User: The target is the HTH HARE-type domain of the probable DNA-directed RNA polymerase subunit delta from Leuconostoc mesenteroides subsp. mesenteroides.

Target sequence: FALVEIATAILTEHKEAMPFSSLVQEIQEFLEVDAETFKSRLSQFYTDLNTDGSFISLGNNEWALRAW

Starting antibody Fv, with heavy (HC) and light (LC) chains each numbered sequentially: VH: QVQLVESGGGVVRPGRSLRLSCAASGFTFSSYDMNWVRQAPGKGLEWVAYIRSGGSTTYYRDSVKGRFTISRDDSKNTLYLQMNSLRTEDTAVYYCARLYTDEDSGILFDSGMDVWGLGTTVTVSS VL: DIVMTQSPLSLSVTPGEPASISCRSSQSRRDSNVHFTIDWYLQKPGHSPQLLIYLIALRASGVPDRFSGSGSGTEYTLKISRVEAEDVGVYYCMQSSGHLSTFGQGTKLEIK

Backbone model:
Amino acid sequence: FALVEIATAILTEHKEAMPFSSLVQEIQEFLEVDAETFKSRLSQFYTDLNTDGSFISLGNNEWALRAW
Amino acid sequence: QVQLVESGGGVVRPGRSLRLSCAASGFTFSSYDMNWVRQAPGKGLEWVAYIRSGGSTTYYRDSVKGRFTISRDDSKNTLYLQMNSLRTEDTAVYYCARLYTDEDSGILFDSGMDVWGLGTTVTVSS
Amino acid sequence: DIVMTQSPLSLSVTPGEPASISCRSSQSRRDSNVHFTIDWYLQKPGHSPQLLIYLIALRASGVPDRFSGSGSGTEYTLKISRVEAEDVGVYYCMQSSGHLSTFGQGTKLEIK
């Protein structure tokens, strides 16, 4: 699964903005991959959050769905 | 080489003030969130205060609110802790610590104090 | 405030054997809208603290892979797969909730 698809599902269930660190922790729990593999994907995930039109940063590294 | 050096500790009587400084070198100080952490003699670590890069947001542990002020001067690469109305329970080694940032990706984590100074000792005694 | 409670407070380990340190939070990450993360630090005798683990499970740069972190809810664990002599010191967990951080009491690790 792409990490942004998982992030969309997490935000949709949560129904409010979340800190980046919380998104990362919930994605890690969902995937159940080893820490080094997960760490290697974080840079691309952050880039995808910033470039994907479905997400918006509210400042202080808090993220929401743009549709909200 | 990334480095943090604290100064300004000393022996003072209760009710007095001290100002701690933390000089940063070897990294872009203005891009990092910073913390003060203290350790009383023979005791564990205790978080004291936080300041965001740019200085717009600060947080304090309850026991120091209204007495301590964290600040930064990015032009001097220096973090400060102004400690007023000192009490004997403020006696500790005070460390400054930077919060980790992944410079390659630009990720700002709210987690991980990756560089610490050597500490400066504050003794509050009558 | 979120209280972090470590156990054990003292641990004596034979070199080459595994060690495990637990940290329990007074609030669950899944309760309400509370968000926090967990770091682990080692303070070697006479030294400043050093970061081992951040974001519950990510190793800091230069930290050997014999250190690992895990946990969820209220239970968080630091494991050392093979204890070495240089691992002696006091281990601290720390929670960060974005505006308040609190340390556990520390766990002293000694070599038997």

Model: All structures and outcomes here are computed predictions about the binding interface, not measurements.

User: What does LC Tyr54→Glu do?

Model: This framework tyrosine grazes target Lys39. The mutant is expected to be a weaker binder, so the starting design remains the template. Glutamate might seem to suit a nearby lysine, but no reliable pose emerges to explain the result.

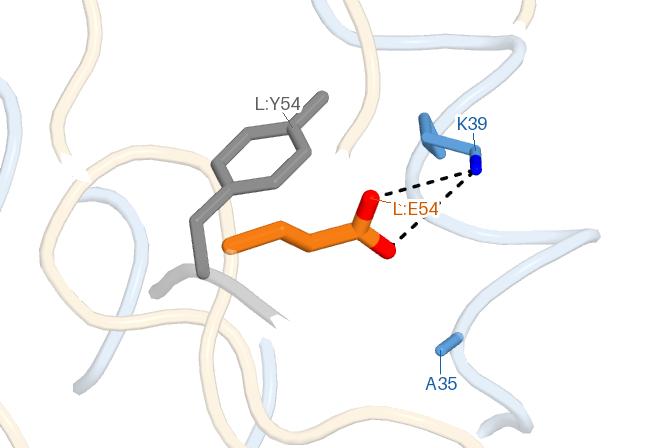
LC Tyr54→Glu near target Ala35 and Lys39, with the old side chain gray, the new one orange and target residues blue. Here and below, any dashes link polar atoms that lie close in one sampled model; a bond that most other predictions lack is treated as absent in the text.

User: What about HC Ile107→Val with LC Arg29→Leu?

Model: The isoleucine rests against target Phe20, Leu42 and Tyr46. The arginine lies against target Gln25, hydrogen-bonds to it and forms a salt bridge with Glu29. Predicted affinity is lower, and the antibody's placement is uncertain. Either reduced hydrophobic bulk or lost polar bonds could be responsible.

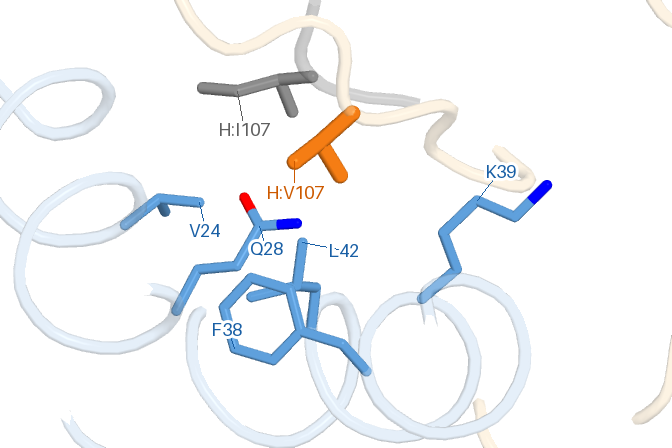
HC Ile107→Val, with the old binder overlaid on the new pose, near target Val24, Phe38 and Leu42.

User: And HC Phe109→Tyr?

Model: The phenylalanine contacts target Phe20 and Leu42. The modelled interaction is about as strong as before, and the template stays. Tyrosine keeps only Leu42, while HC Asp110 gains a hydrogen bond to target Asn61 and LC Arg30 takes over the Glu29 salt bridge, shifts that may cancel out.

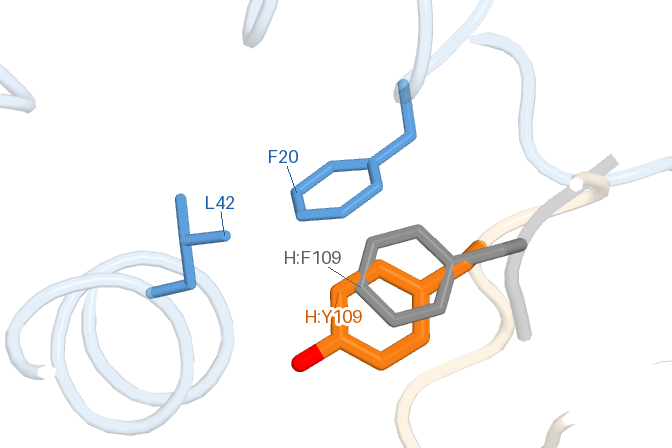
HC Phe109→Tyr beside target Phe20 and Leu42.

User: How does LC Arg29→Gln fare?

Model: The arginine engages target Gln25 and Glu29. Predicted affinity is essentially unchanged, and the mutation is not kept. Glutamine loses the salt bridge but still hydrogen-bonds to Gln25, suggesting that the charge is dispensable.

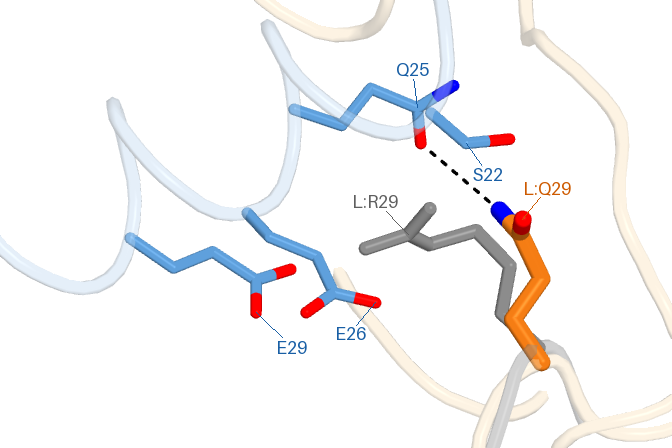
LC Arg29→Gln near target Gln25 and Glu29.

User: What happens with LC Arg59→Lys?

Model: This arginine makes a salt bridge with target Glu36 and a backbone hydrogen bond to Lys39. The modelled interaction gets weaker, with no dependable pose. Since lysine keeps the charge, arginine's reach or forked guanidinium group may matter.

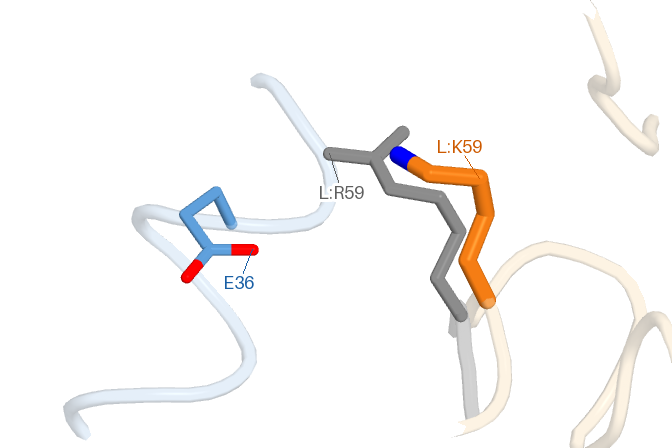
LC Arg59→Lys beside target Glu36.

User: And HC Arg52→Asn?

Model: The arginine, in CDR-H2, only brushes target Asn60. The mutation is expected to make little difference, so the template stands. Asparagine and HC Thr57 both hydrogen-bond to Asn60, but lost contacts with target Leu42 and Gln25 may offset that gain.

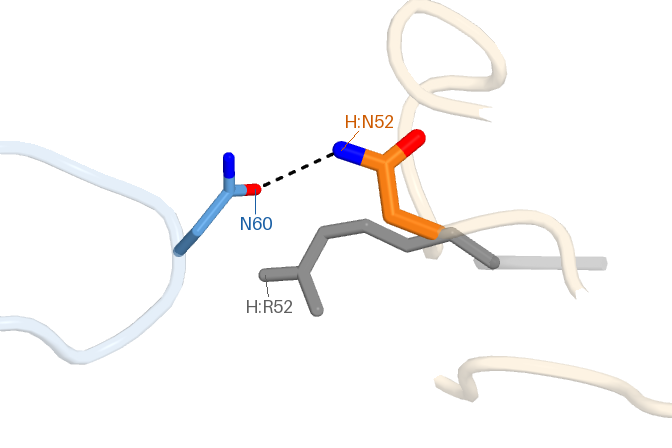
HC Arg52→Asn beside target Asn60.

User: What comes of HC Leu108→Asp?

Model: The leucine's backbone hydrogen-bonds to target Asn61. The swap is expected to hurt, and the complex cannot be modelled with confidence. Aspartate could make the same backbone bond, so the cost may lie in placing a charge between two hydrophobic contact residues.

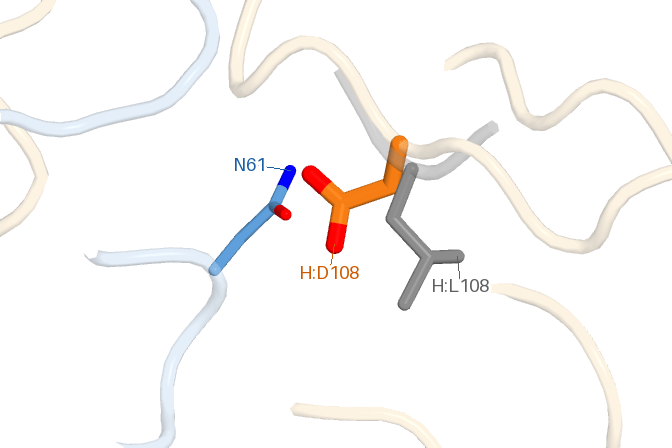
HC Leu108→Asp beside target Asn61.

User: What about LC Leu58→Phe?

Model: This CDR-L2 leucine sits loosely by target Ala35, Phe38, Lys39 and Leu42. The modelled interface improves, and this design becomes the template. Phenylalanine packs against all four, probably because its larger ring fills space along the helix that leucine leaves open.

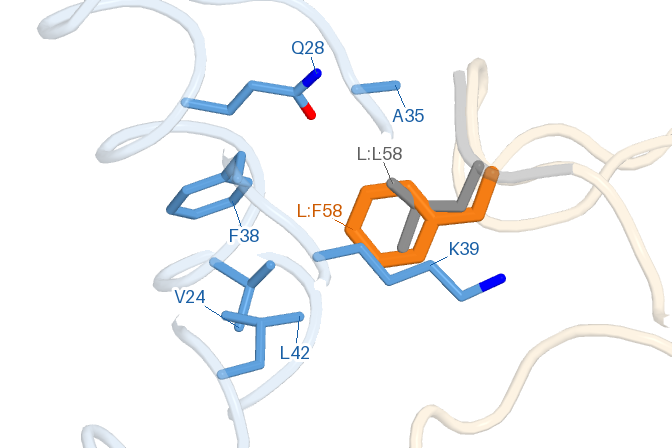
LC Leu58→Phe among target Ala35, Phe38, Lys39 and Leu42.

User: And LC Phe58→Tyr?

Model: The phenylalanine covers those four helix residues. Predicted affinity is slightly lower with tyrosine. It gains a hydrogen bond and packing with target Gln28 but loses Phe38, and HC Ile107 loses target Leu42. Accommodating the hydroxyl may shift the ring from its best fit.

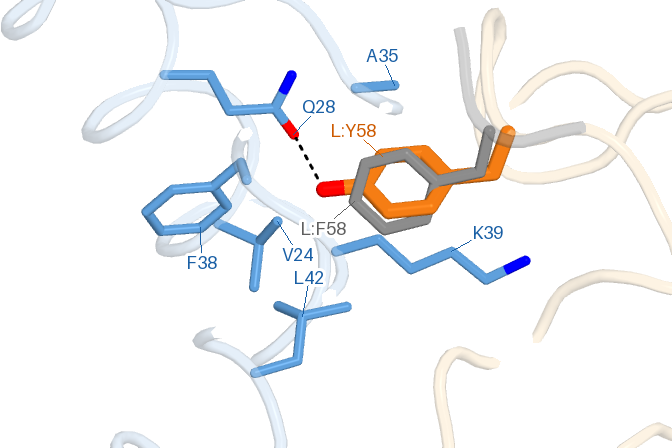
LC Phe58→Tyr among target Gln28, Ala35, Phe38, Lys39 and Leu42.

User: What if HC Ser31→Asn accompanies LC Phe58→Leu?

Model: The serine has no consistent target contact, whereas the phenylalanine lies along the helix. This design is expected to be a weaker binder. Asparagine makes no steady contact either, and leucine holds only target Ala35 and Lys39. Given the earlier single mutation at LC 58, losing the ring is the likely cause.

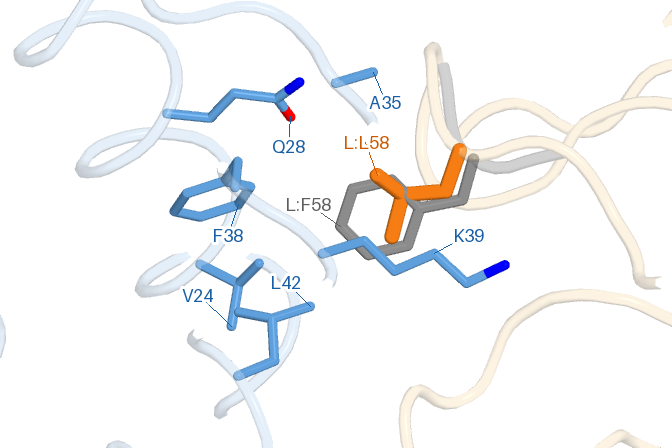
LC Phe58→Leu near target Ala35, Phe38, Lys39 and Leu42.

User: And HC Leu108→Arg with LC Phe58→Leu?

Model: In the template, HC Leu108 bonds through its backbone to target Asn61, and LC Phe58 meets the helix. The modelled interface deteriorates. Arginine keeps that bond and adds packing against Asn61, but LC Leu58 again misses target Phe38 and Leu42, and HC Ile107 loses Phe20 and Leu42. Reduced hydrophobic packing probably outweighs the gains.

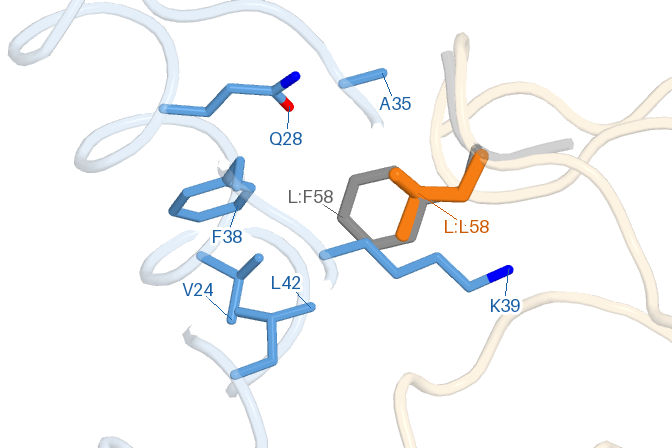
LC Phe58→Leu in this double mutant, facing target Ala35, Phe38, Lys39 and Leu42.

User: How about HC Leu108→Tyr with LC Phe58→Ile?

Model: The same contacts, target Asn61 and the helix, are in play. Predicted affinity falls. Tyrosine adds packing and a hydrogen bond to Asn61's backbone, while isoleucine reaches only target Lys39. A branched side chain may be a poor substitute for the ring, though neither mutation is tested alone.

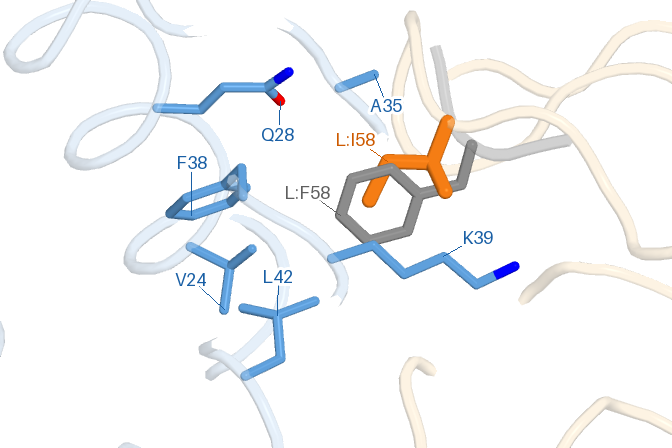
LC Phe58→Ile near target Ala35, Phe38, Lys39 and Leu42.

User: What do HC Ile107→Leu and LC Tyr54→Gln do together?

Model: The isoleucine contacts target Phe20, Leu42 and Tyr46, and the tyrosine skims Lys39. The modelled interaction gets far weaker, leaving no trustworthy pose. The hydrophobic patch may need isoleucine's shape, or the tyrosine may support the neighbouring loop.

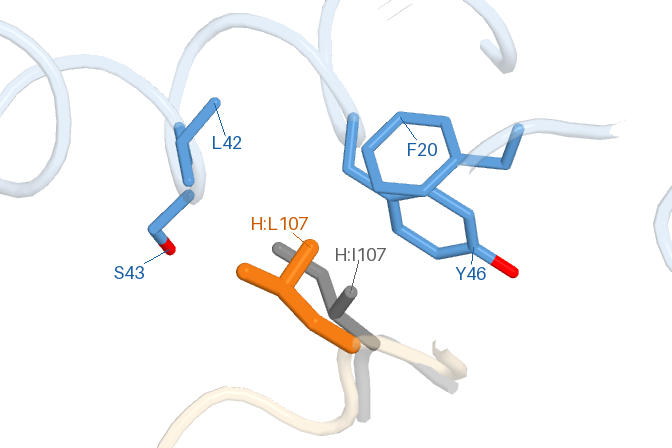
HC Ile107→Leu near target Phe20, Leu42 and Tyr46.

User: And LC Arg29→Tyr with LC Thr37→His?

Model: The arginine bonds to target Gln25 and Glu29, and the threonine lightly touches Ser21 and Gln25. Predicted affinity is much lower, and the binding position is unresolved. Two new rings in CDR-L1 might crowd this target helix.

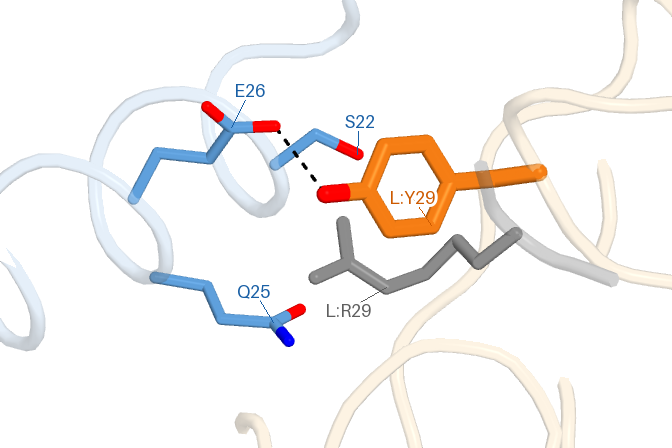
LC Arg29→Tyr, with the old binder overlaid on the new pose, near target Ser22, Gln25 and Glu26.

User: What does LC Ala57→Tyr change?

Model: The alanine just reaches target Ala35. This mutation is expected to hurt. Tyrosine lies against target Gln28 and Glu29 and hydrogen-bonds to the latter, but LC Arg59 loses its salt bridge with target Glu36, and HC Arg52 loses target Asn60. The added bulk may displace more valuable contacts than it creates.

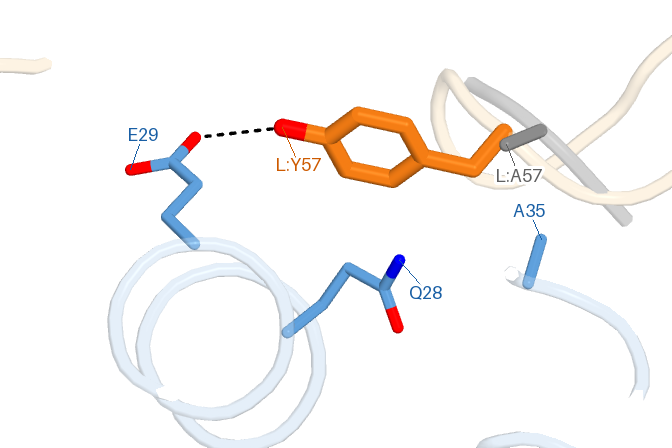
LC Ala57→Tyr near target Gln28, Glu29 and Ala35.

User: How does LC His35→Leu with LC Arg59→Glu fare?

Model: The histidine touches target Pro19 and hydrogen-bonds to Ser22, while the arginine engages Glu36 and Lys39. The design is expected to be a far weaker binder, and it has no convincing pose. Leucine's side chain cannot hydrogen-bond, and glutamate may repel Glu36, so both could contribute.

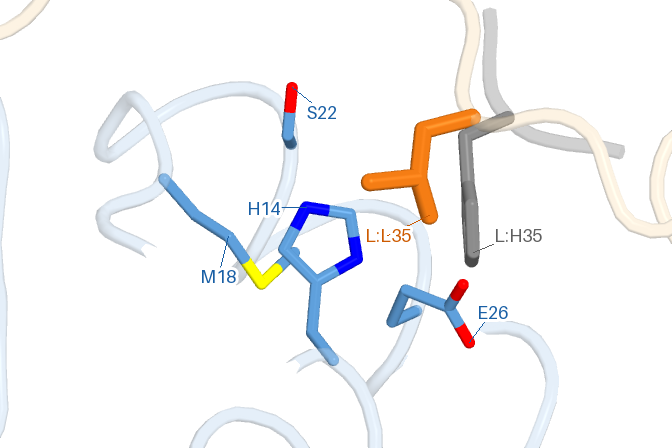
LC His35→Leu, with the old binder overlaid on the new pose, near target His14, Met18 and Ser22.

User: What about HC Phe109→Tyr on the current template?

Model: The phenylalanine still rests on target Phe20 and Leu42. Predicted affinity is slightly higher, making this the new template. Tyrosine now keeps both contacts, perhaps because LC Phe58 steadies the packing around Leu42. No new bond explains the small gain.

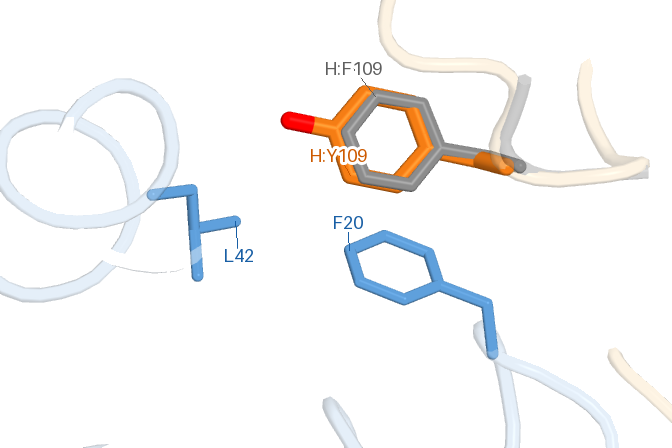
HC Phe109→Tyr next to target Phe20 and Leu42.

User: And HC Thr58→Lys with HC Thr101→Tyr?

Model: Neither threonine has a persistent target contact. The modelled interaction gets stronger, and both mutations join the template. Neither new residue makes steady contact, so the contacts do not explain the gain, and neither can be credited alone.

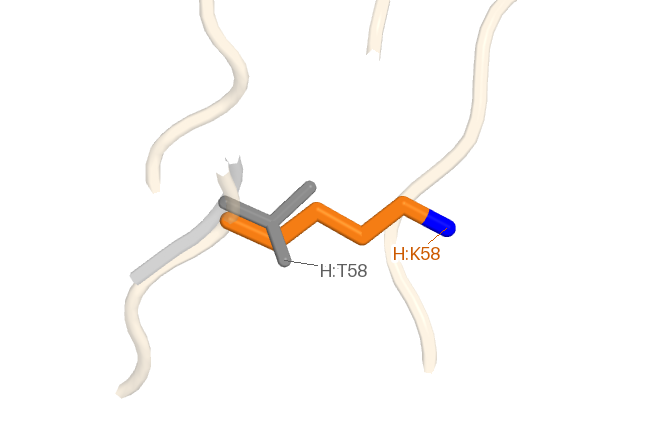
HC Thr58→Lys, with no target residue close enough to draw.

User: Which design is best overall, and what does this target want?

Model: The best carries LC Leu58→Phe with HC Thr58→Lys, Thr101→Tyr and Phe109→Tyr. It is expected to be a far stronger binder than the starting design, though confidence in its interface is moderate.

Final sequence: VH: QVQLVESGGGVVRPGRSLRLSCAASGFTFSSYDMNWVRQAPGKGLEWVAYIRSGGSTKYYRDSVKGRFTISRDDSKNTLYLQMNSLRTEDTAVYYCARLYYDEDSGILYDSGMDVWGLGTTVTVSS VL: DIVMTQSPLSLSVTPGEPASISCRSSQSRRDSNVHFTIDWYLQKPGHSPQLLIYLIAFRASGVPDRFSGSGSGTEYTLKISRVEAEDVGVYYCMQSSGHLSTFGQGTKLEIK

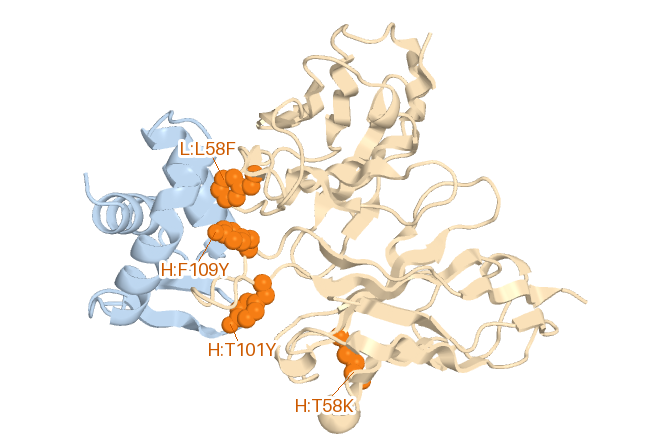
The final complex, with the target pale blue, the binder pale orange and side chains that differ from the start as orange spheres.

The predictions favor hydrophobic packing around target Leu42. LC 58 does best with phenylalanine, which spans target Ala35, Phe38, Lys39 and Leu42. HC Ile107 covers target Phe20, Leu42 and Tyr46, alongside an aromatic at HC 109, where tyrosine has a slight edge once LC Phe58 is present. The HC Lys58 and Tyr101 pair is also favored, for reasons that remain unclear.

Around that core, the models favor keeping LC Arg59 opposite target Glu36. The best design also retains LC His35 at target Ser22 and the backbone bond from HC Leu108 to target Asn61. At LC 29, arginine and glutamine serve about equally against target Gln25.

The predictions argue against smaller aliphatic residues at LC 58, lysine at LC 59, tyrosine at LC 57, and acidic residues at HC 108 or LC 54. They give little reward for extra hydrogen bonds that come at the expense of the central packing or the salt bridge to target Glu36.